Q: The target is a Paenibacillus protein containing a regulator of ribonuclease activity B domain.

Target sequence: MTKYLLIVCLLSLLIGCNNTKENQSVVNVTNNKMILEQYFYSSNEEDLRELSERLKKDGYGINDFKSYELRGETEWYFYSSKEVTEDEINQEDIKSENYAKEYNVGYDGHGFPLE

Starting nanobody sequence: QVQLVESGGGLVQAGGSLRLSCAVSGRTFSIYAAGWFRQAPGKEREFVATIKWSSGRTLYADSVKGRFTISRDTAKNMVFLQMNSLKIEDTALYYCAVSQGPGPLFPRGDEDYAYWGQGTQVTVSS

A model of the two together, with the target as the first chain:
């Protein structure tokens, strides 16, 4: 009777308690999050807009889609935003280089909001 | 936090050359762009040049185009300004600065740069 009560209690606790422990572990993983901002540019506005829509669908924030004059030519840019940890930055840079190649646009590196 | 230390300033004759260096330390992973500014006595600080940390793309003030070259070494966290064909009007205190974003694609204003060095004096004599 005591053994079977402990087994049933453990299964119930695993569902309920695992929610609590796993939620706390997930919270702990996110404690060092930063907002990574990544800049994309092109002289082709439509190519750049297509990338911005793809990144939005992939869960990125999209900011400041604007034009800029460089040496008498119009360029367009935006920056994406995503919550990351410091050790994720290199992988996000690699992903953004690949996004830029796929859409035939430029990737101009990353930054962070002012603190 | 990012710290910057400029060096390489000095006295040089007009038409001469000088190379400024800026050592960057601290949270260097956050660098979006690095720039040079200058301030002559009694004048406002003005933009000279900027370089994108990742891509190496550059932008120059019109007054220095063709004479000055900004560069960086991402492995050593160094920023450089090669100044050629110096003029008397290039006399100023030169500041290295770092932007970490957000802002324009090419940061040009004081407000776009969060971290600044103490400056190094460049004096061009006739």
């Amino acid at each position: 009777m005591t053994k079977y009560l402990l087994i049933v209690c453990l299964l119930s606790l695993l569902i309920g308690c695992n929610n609590t422990k796993e939620n706390q572990s997930v919270v702990n993983v996110t404690n060092n999050k930063m907002i990574l901002e990544q800049y994309f540019y092109s002289s082709n506005e439509e190519d750049l807009r297509e990338l911005s829509e793809r990144l939005k669908k992939d869960g990125y924030g999209i900011n400041d889609f604007k034009s800029y004059e460089l040496r008498g030519e119009t360029e367009w840019y935006f920056y994406s935003s995503k919550e990351v940890t410091e050790d994720e930055i290199n992988q996000e840079d690699i992903k953004s280089e690949n996004y830029a190649k796929e859409y035939n646009v430029g990737y101009d590196g990353h930054g962070f909001p002012l603190e | 936090q990012v710290q910057l230390v400029e060096s390489g300033g000095g006295l040089v004759q007009a038409g001469g050359s000088l190379r400024l260096s800026c050592a960057v330390s601290g949270r260097t992973f956050s660098i979006y762009a690095a720039g040079w500014f200058r301030q002559a006595p009694g004048k406002e600080r003005e933009f000279v040049a900027t370089i994108k940390w990742s891509s190496g793309r550059t932008l120059y003030a019109d007054s220095v185009k063709g004479r000055f070259t900004i560069s960086r070494d991402t492995a050593k966290n160094m920023v450089f300004l090669q100044m050629n064909s110096l003029k008397i009007e290039d006399t100023a205190l030169y500041y290295c600065a770092v932007s970490q974003g957000p802002g324009p694609l090419f940061p040009r204003g004081d407000e776009d740069y969060a971290y600044w060095g103490q400056g190094t004096q460049v004096t061009v004599s006739s």

A: All structures and changes in binding here are predictions, not measurements.

Q: Numbering each chain sequentially, what do the binder mutations P102G and P104S do?

A: The pair ranks better and becomes the running best. In CDR3, Pro102 packs against the target's Glu37, Tyr79 and Pro113, whereas Gly102 hydrogen-bonds backbone to backbone with Phe112. Glycine's flexibility and backbone NH may allow this, though position 104, which makes little contact, could also contribute.

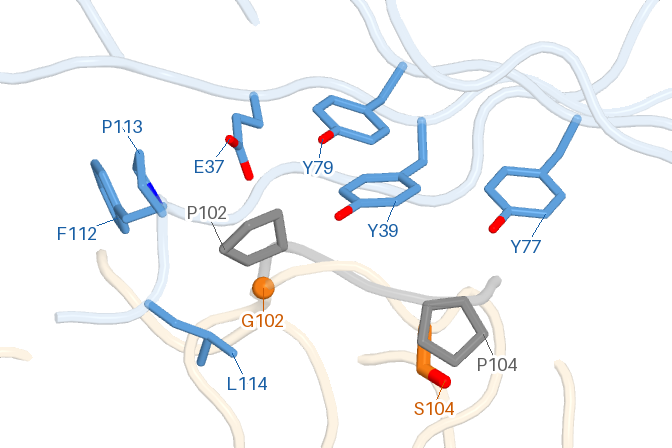
P102G and P104S near target Glu37, Tyr79 and Phe112, with old side chains gray, new ones orange and target residues blue. Throughout, dashed lines are the polar contacts of just the one model drawn; the description keeps to bonds found in a majority of the models.

Q: What about K52R in CDR2?

A: It ranks worse and is dropped. Arginine keeps lysine's packing and salt bridge with target Asp108 and adds a hydrogen bond to its backbone, so the contacts don't explain the loss.

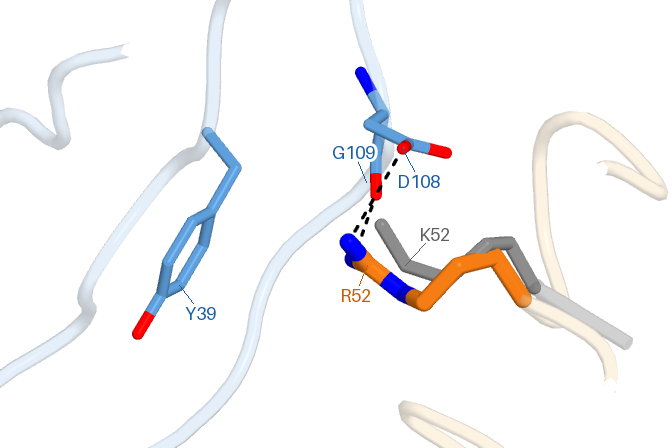
K52R beside target Asp108.

Q: And Y32F with G102P?

A: This ranks far worse, with no reliable placement on the target. In the running best, CDR1's Tyr32 lies against target Tyr39, His110 and Gly111, and Gly102 bonds to Phe112. Losing the tyrosine hydroxyl, the glycine NH or both might be responsible.

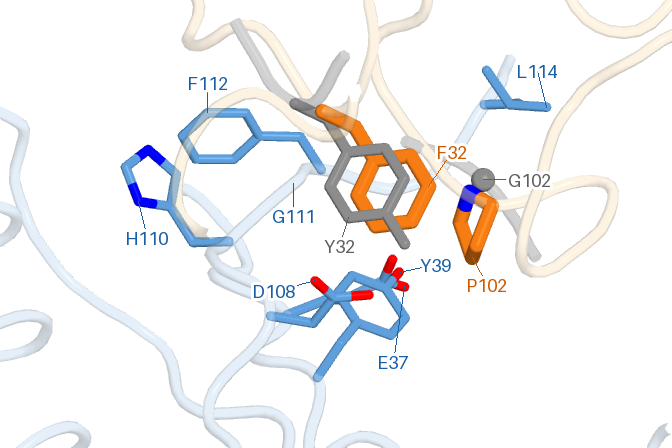
Y32F and G102P with target Tyr39, His110 and Phe112.

Q: How do L59I and G103R fare?

A: They rank about the same and aren't kept. Either residue at 59 only grazes target Leu70. Arg103 lacks glycine's backbone bonds to target Tyr39 and Tyr77, while binder Gly102 switches its bond from Phe112 to Tyr39, perhaps compensating.

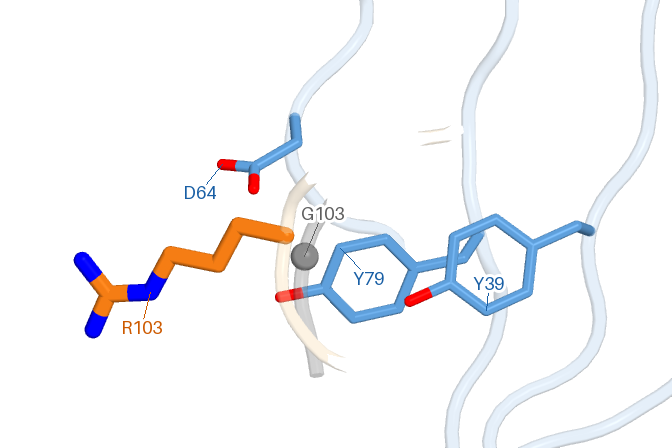
G103R near target Tyr39, Asp64 and Tyr79.

Q: What does K52I do?

A: It is predicted to stabilize the complex and joins the running best. Isoleucine still packs on target Asp108 without the salt bridge, and binder Gly102 gains a backbone bond to target Tyr39. Since arginine also trails lysine, fit may matter more here than charge.

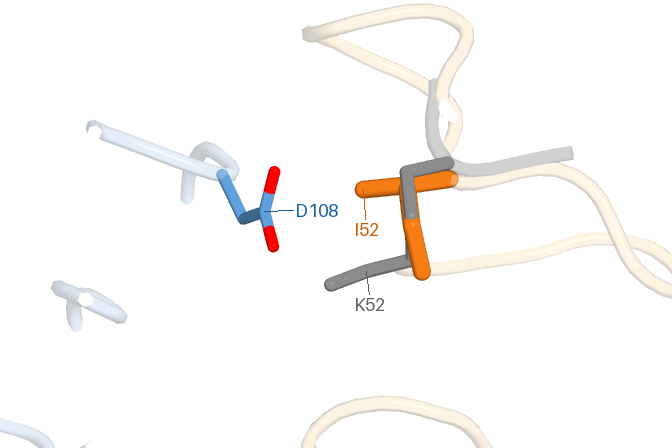
K52I beside target Asp108.

Q: And I31S with G102W?

A: The design ranks far worse. Position 31 only brushes target His110 either way. Trp102 packs on target Tyr39, Tyr77 and Tyr79, but binder Gly103 loses its backbone bonds and Leu105 leaves Tyr39. The bulky ring may displace the loop, although it isn't tested alone.

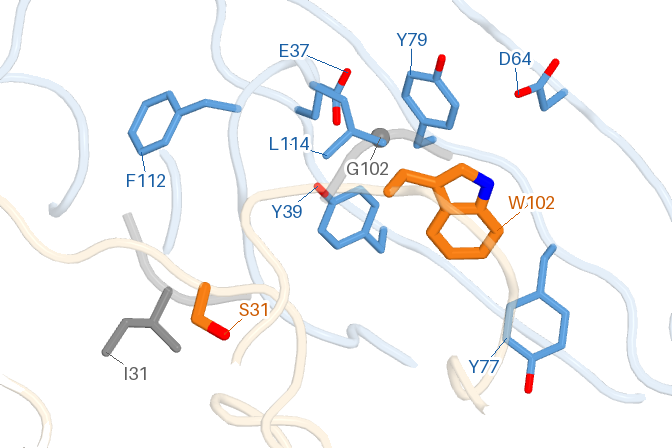
G102W and I31S, with target Tyr39, Tyr77 and Tyr79.

Q: What happens with G101R and Y115L?

A: Together they are predicted to destabilize the complex. Gly101 makes little contact, while Arg101 forms a salt bridge with target Glu37 and a hydrogen bond to Tyr79. However, binder Gly103 and Leu105 lose hold of target Tyr39, which may outweigh those gains. Binder position 115 has no lasting contact either way.

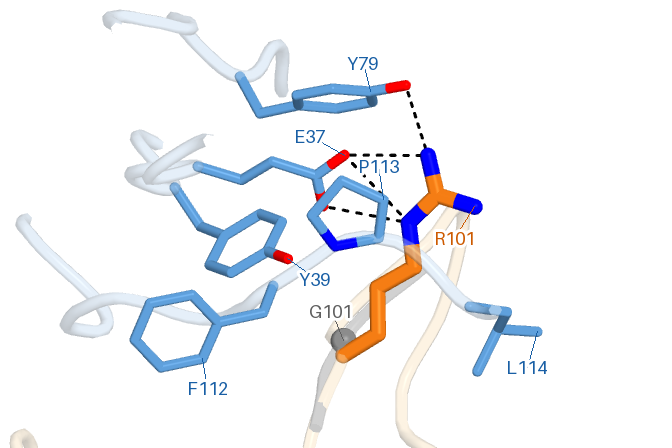
G101R near target Glu37, Tyr79 and Phe112.

Q: What about L105P and G109Y?

A: This step ranks better, and both carry forward. Pro105 keeps leucine's packing on target Tyr39, Tyr68 and Tyr77 but leaves Asp108. Binder Tyr32 gains target Asp108 and Gly109, and binder Leu59 settles against Leu70. Proline may stiffen CDR3 usefully, but a contribution from binder Tyr109 is possible despite its lack of steady contact.

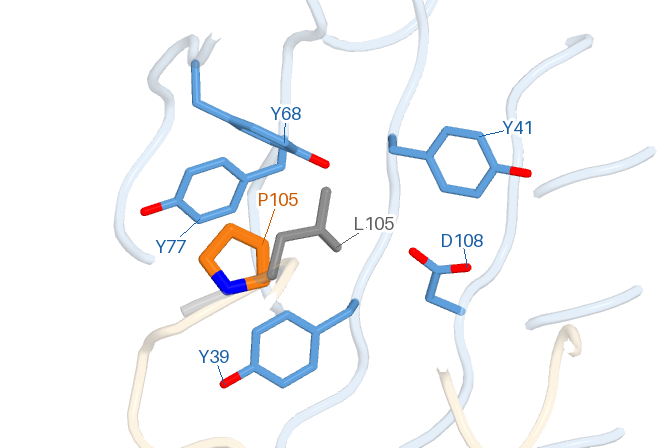
L105P among target Tyr39, Tyr68 and Tyr77.

Q: And P105T?

A: Threonine ranks worse, so proline stays. It retains target Tyr68 and Tyr77 but loses Tyr39, while binder Tyr32 slips off Gly109 and Leu59 off Leu70. A nonpolar ring seems to suit this aromatic patch better than a small polar side chain.

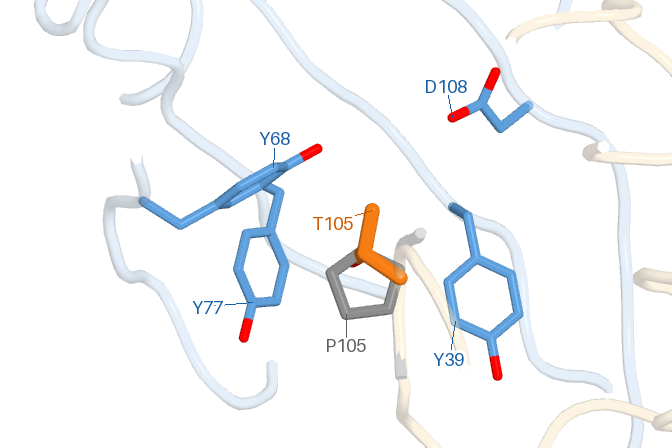
P105T with target Tyr39, Tyr68 and Tyr77.

Q: What does Y115N change?

A: The ranking is essentially unchanged, and tyrosine stays. Neither side chain steadily touches the target. Binder Gly102 loses a backbone bond to target Glu37, apparently at little cost.

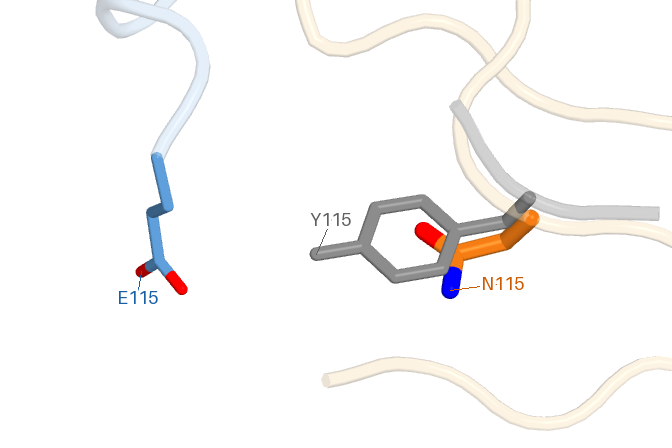
Y115N with target Glu115.

Q: How about I52L with R57G?

A: They rank far worse, and no dependable binding pose emerges. In the running best, Ile52 rests on target Asp108, while CDR2's Arg57 hydrogen-bonds to Tyr41 and forms salt bridges with Glu75 and Asp108. Stripping away that arginine is the likelier cause, though leucine may share the blame.

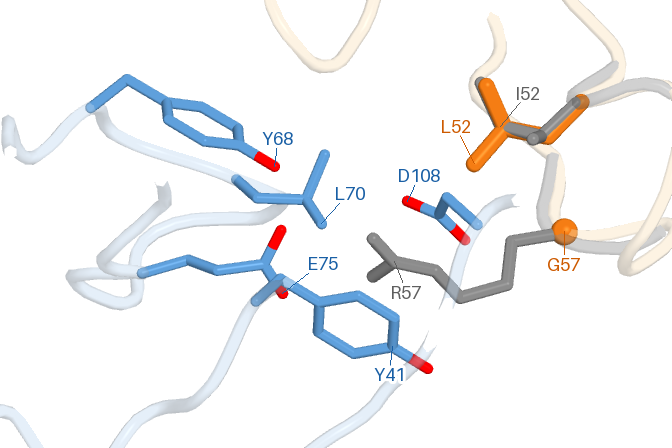
R57G and I52L, laid onto the earlier design's pose, with target Tyr41, Glu75 and Asp108.

Q: And Y32P?

A: A large destabilization of the complex is predicted. Proline keeps target Tyr39 and touches Gly111, but gives up tyrosine's contacts with Asp108, Gly109 and His110. Binder Phe29 also loses its backbone bond to His110. Proline probably both covers less surface and distorts CDR1.

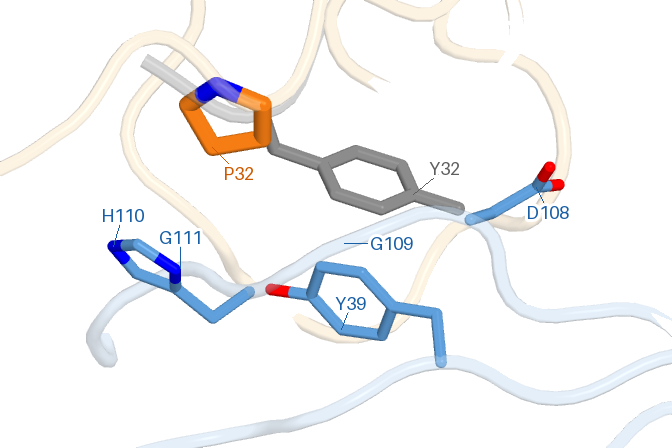
Y32P near target Tyr39 and the stretch from Asp108 to Gly111.

Q: What comes of G102P with S104I?

A: That combination ranks worse. Gly102's backbone bonds to target Glu37, Tyr39 and Phe112 vanish, leaving proline only glancing contacts. Position 104 stays marginal. This again suggests a need for glycine at 102, although every change there comes with another mutation.

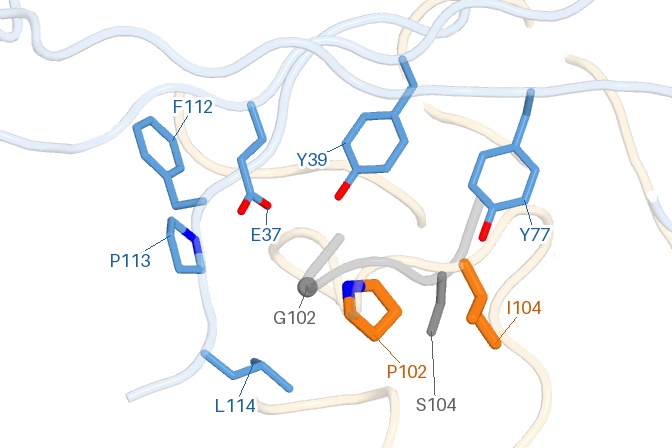
G102P and S104I near target Glu37, Tyr39 and Phe112.

Q: What about F29R and G103M?

A: These rank far worse. CDR1's Phe29 nestles against target Met34, Glu86, Ile89 and Phe112, whereas arginine keeps only Glu86, through a salt bridge. That seems a poor trade for hydrophobic packing. Met103 also swaps glycine's backbone bond to target Tyr39 for contact with Leu114, so either mutation could hurt.

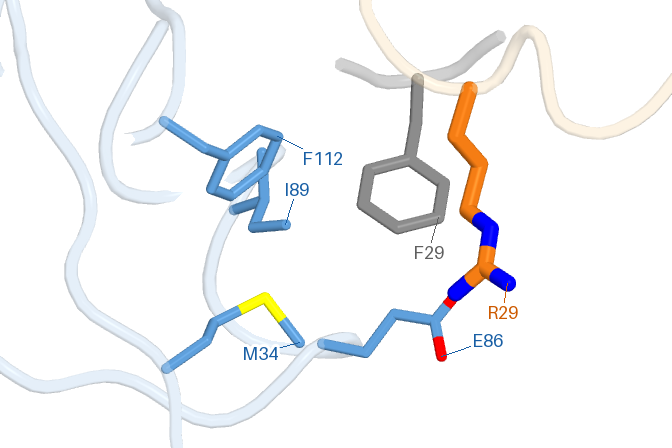
F29R among target Met34, Glu86, Ile89 and Phe112.

Q: And I52V with Q100S?

A: The complex is predicted to be less stable. Val52 still touches target Asp108, and Ser100 preserves the backbone bond to Phe112. Elsewhere, binder Tyr32 loses target Gly109 and Leu59 loses Leu70, but new hydrogen bonds also appear, so the contacts give no clear explanation.

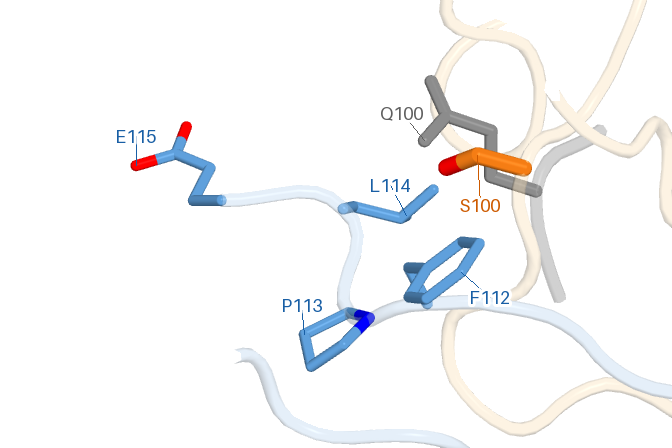
Q100S near target Phe112, Pro113 and Leu114.

Q: How do G101L and F106I do?

A: They rank far worse. Leu101 gains packing on target Leu114, but Ile106 keeps only Tyr68 where phenylalanine also reaches Leu70. Binder Thr58 loses its backbone bond to target Arg71 too. Lost aromatic reach, crowding at 101 or both could be responsible.

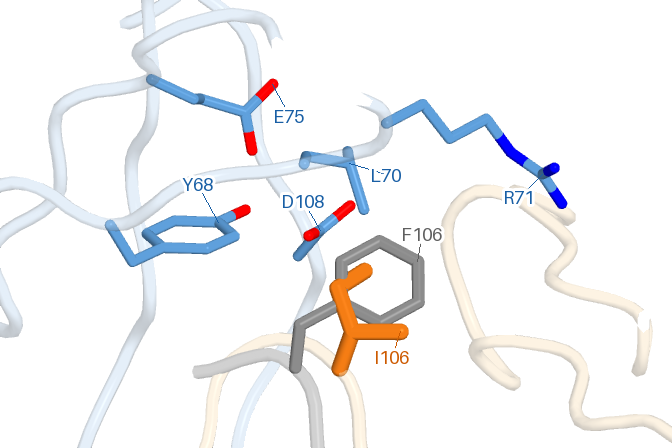
F106I beside target Tyr68 and Leu70.

Q: Which design is best overall?

A: The one carrying K52I, P102G, P104S, L105P and G109Y. It ranks far better than the start, with a confidently predicted interface.

Its sequence is: QVQLVESGGGLVQAGGSLRLSCAVSGRTFSIYAAGWFRQAPGKEREFVATIIWSSGRTLYADSVKGRFTISRDTAKNMVFLQMNSLKIEDTALYYCAVSQGGGSPFPRYDEDYAYWGQGTQVTVSS

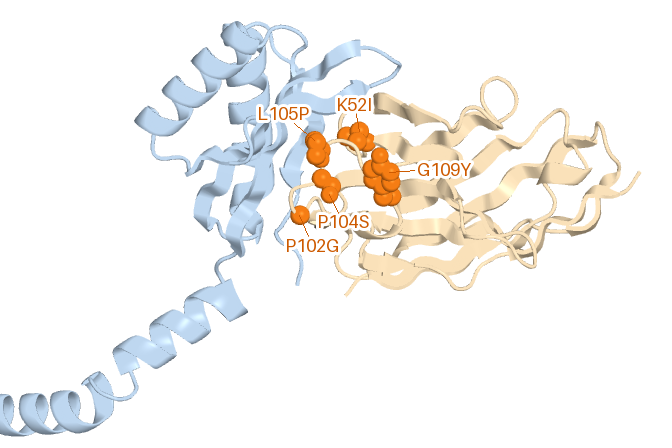
The final complex, with the target pale blue, the binder pale orange and side chains that differ from the start as orange spheres.

Q: What does this target want from a binder?

A: The predictions favor aromatic residues in CDR1: Phe29 against the target's Met34, Ile89 and Phe112, and Tyr32 across Tyr39 and Asp108 to His110. In CDR2, they favor isoleucine over lysine or arginine at 52, with Arg57 supplying positive charge to target Glu75 and Asp108.

In CDR3, they favor glycines at 101 and 102, with the backbone from 100 to 103 bonding to target Phe112 and Tyr39. Pro105 suits the target's tyrosine cluster, and Phe106 spans Tyr68 and Leu70.

The predictions argue against proline at 32 and threonine at 105. From paired mutations, they more tentatively discourage bulk at 101 or 102, proline at 102, and giving up Phe29, Arg57 or Phe106. An added salt bridge or extra packing doesn't reliably improve the ranking when existing contacts are lost with it.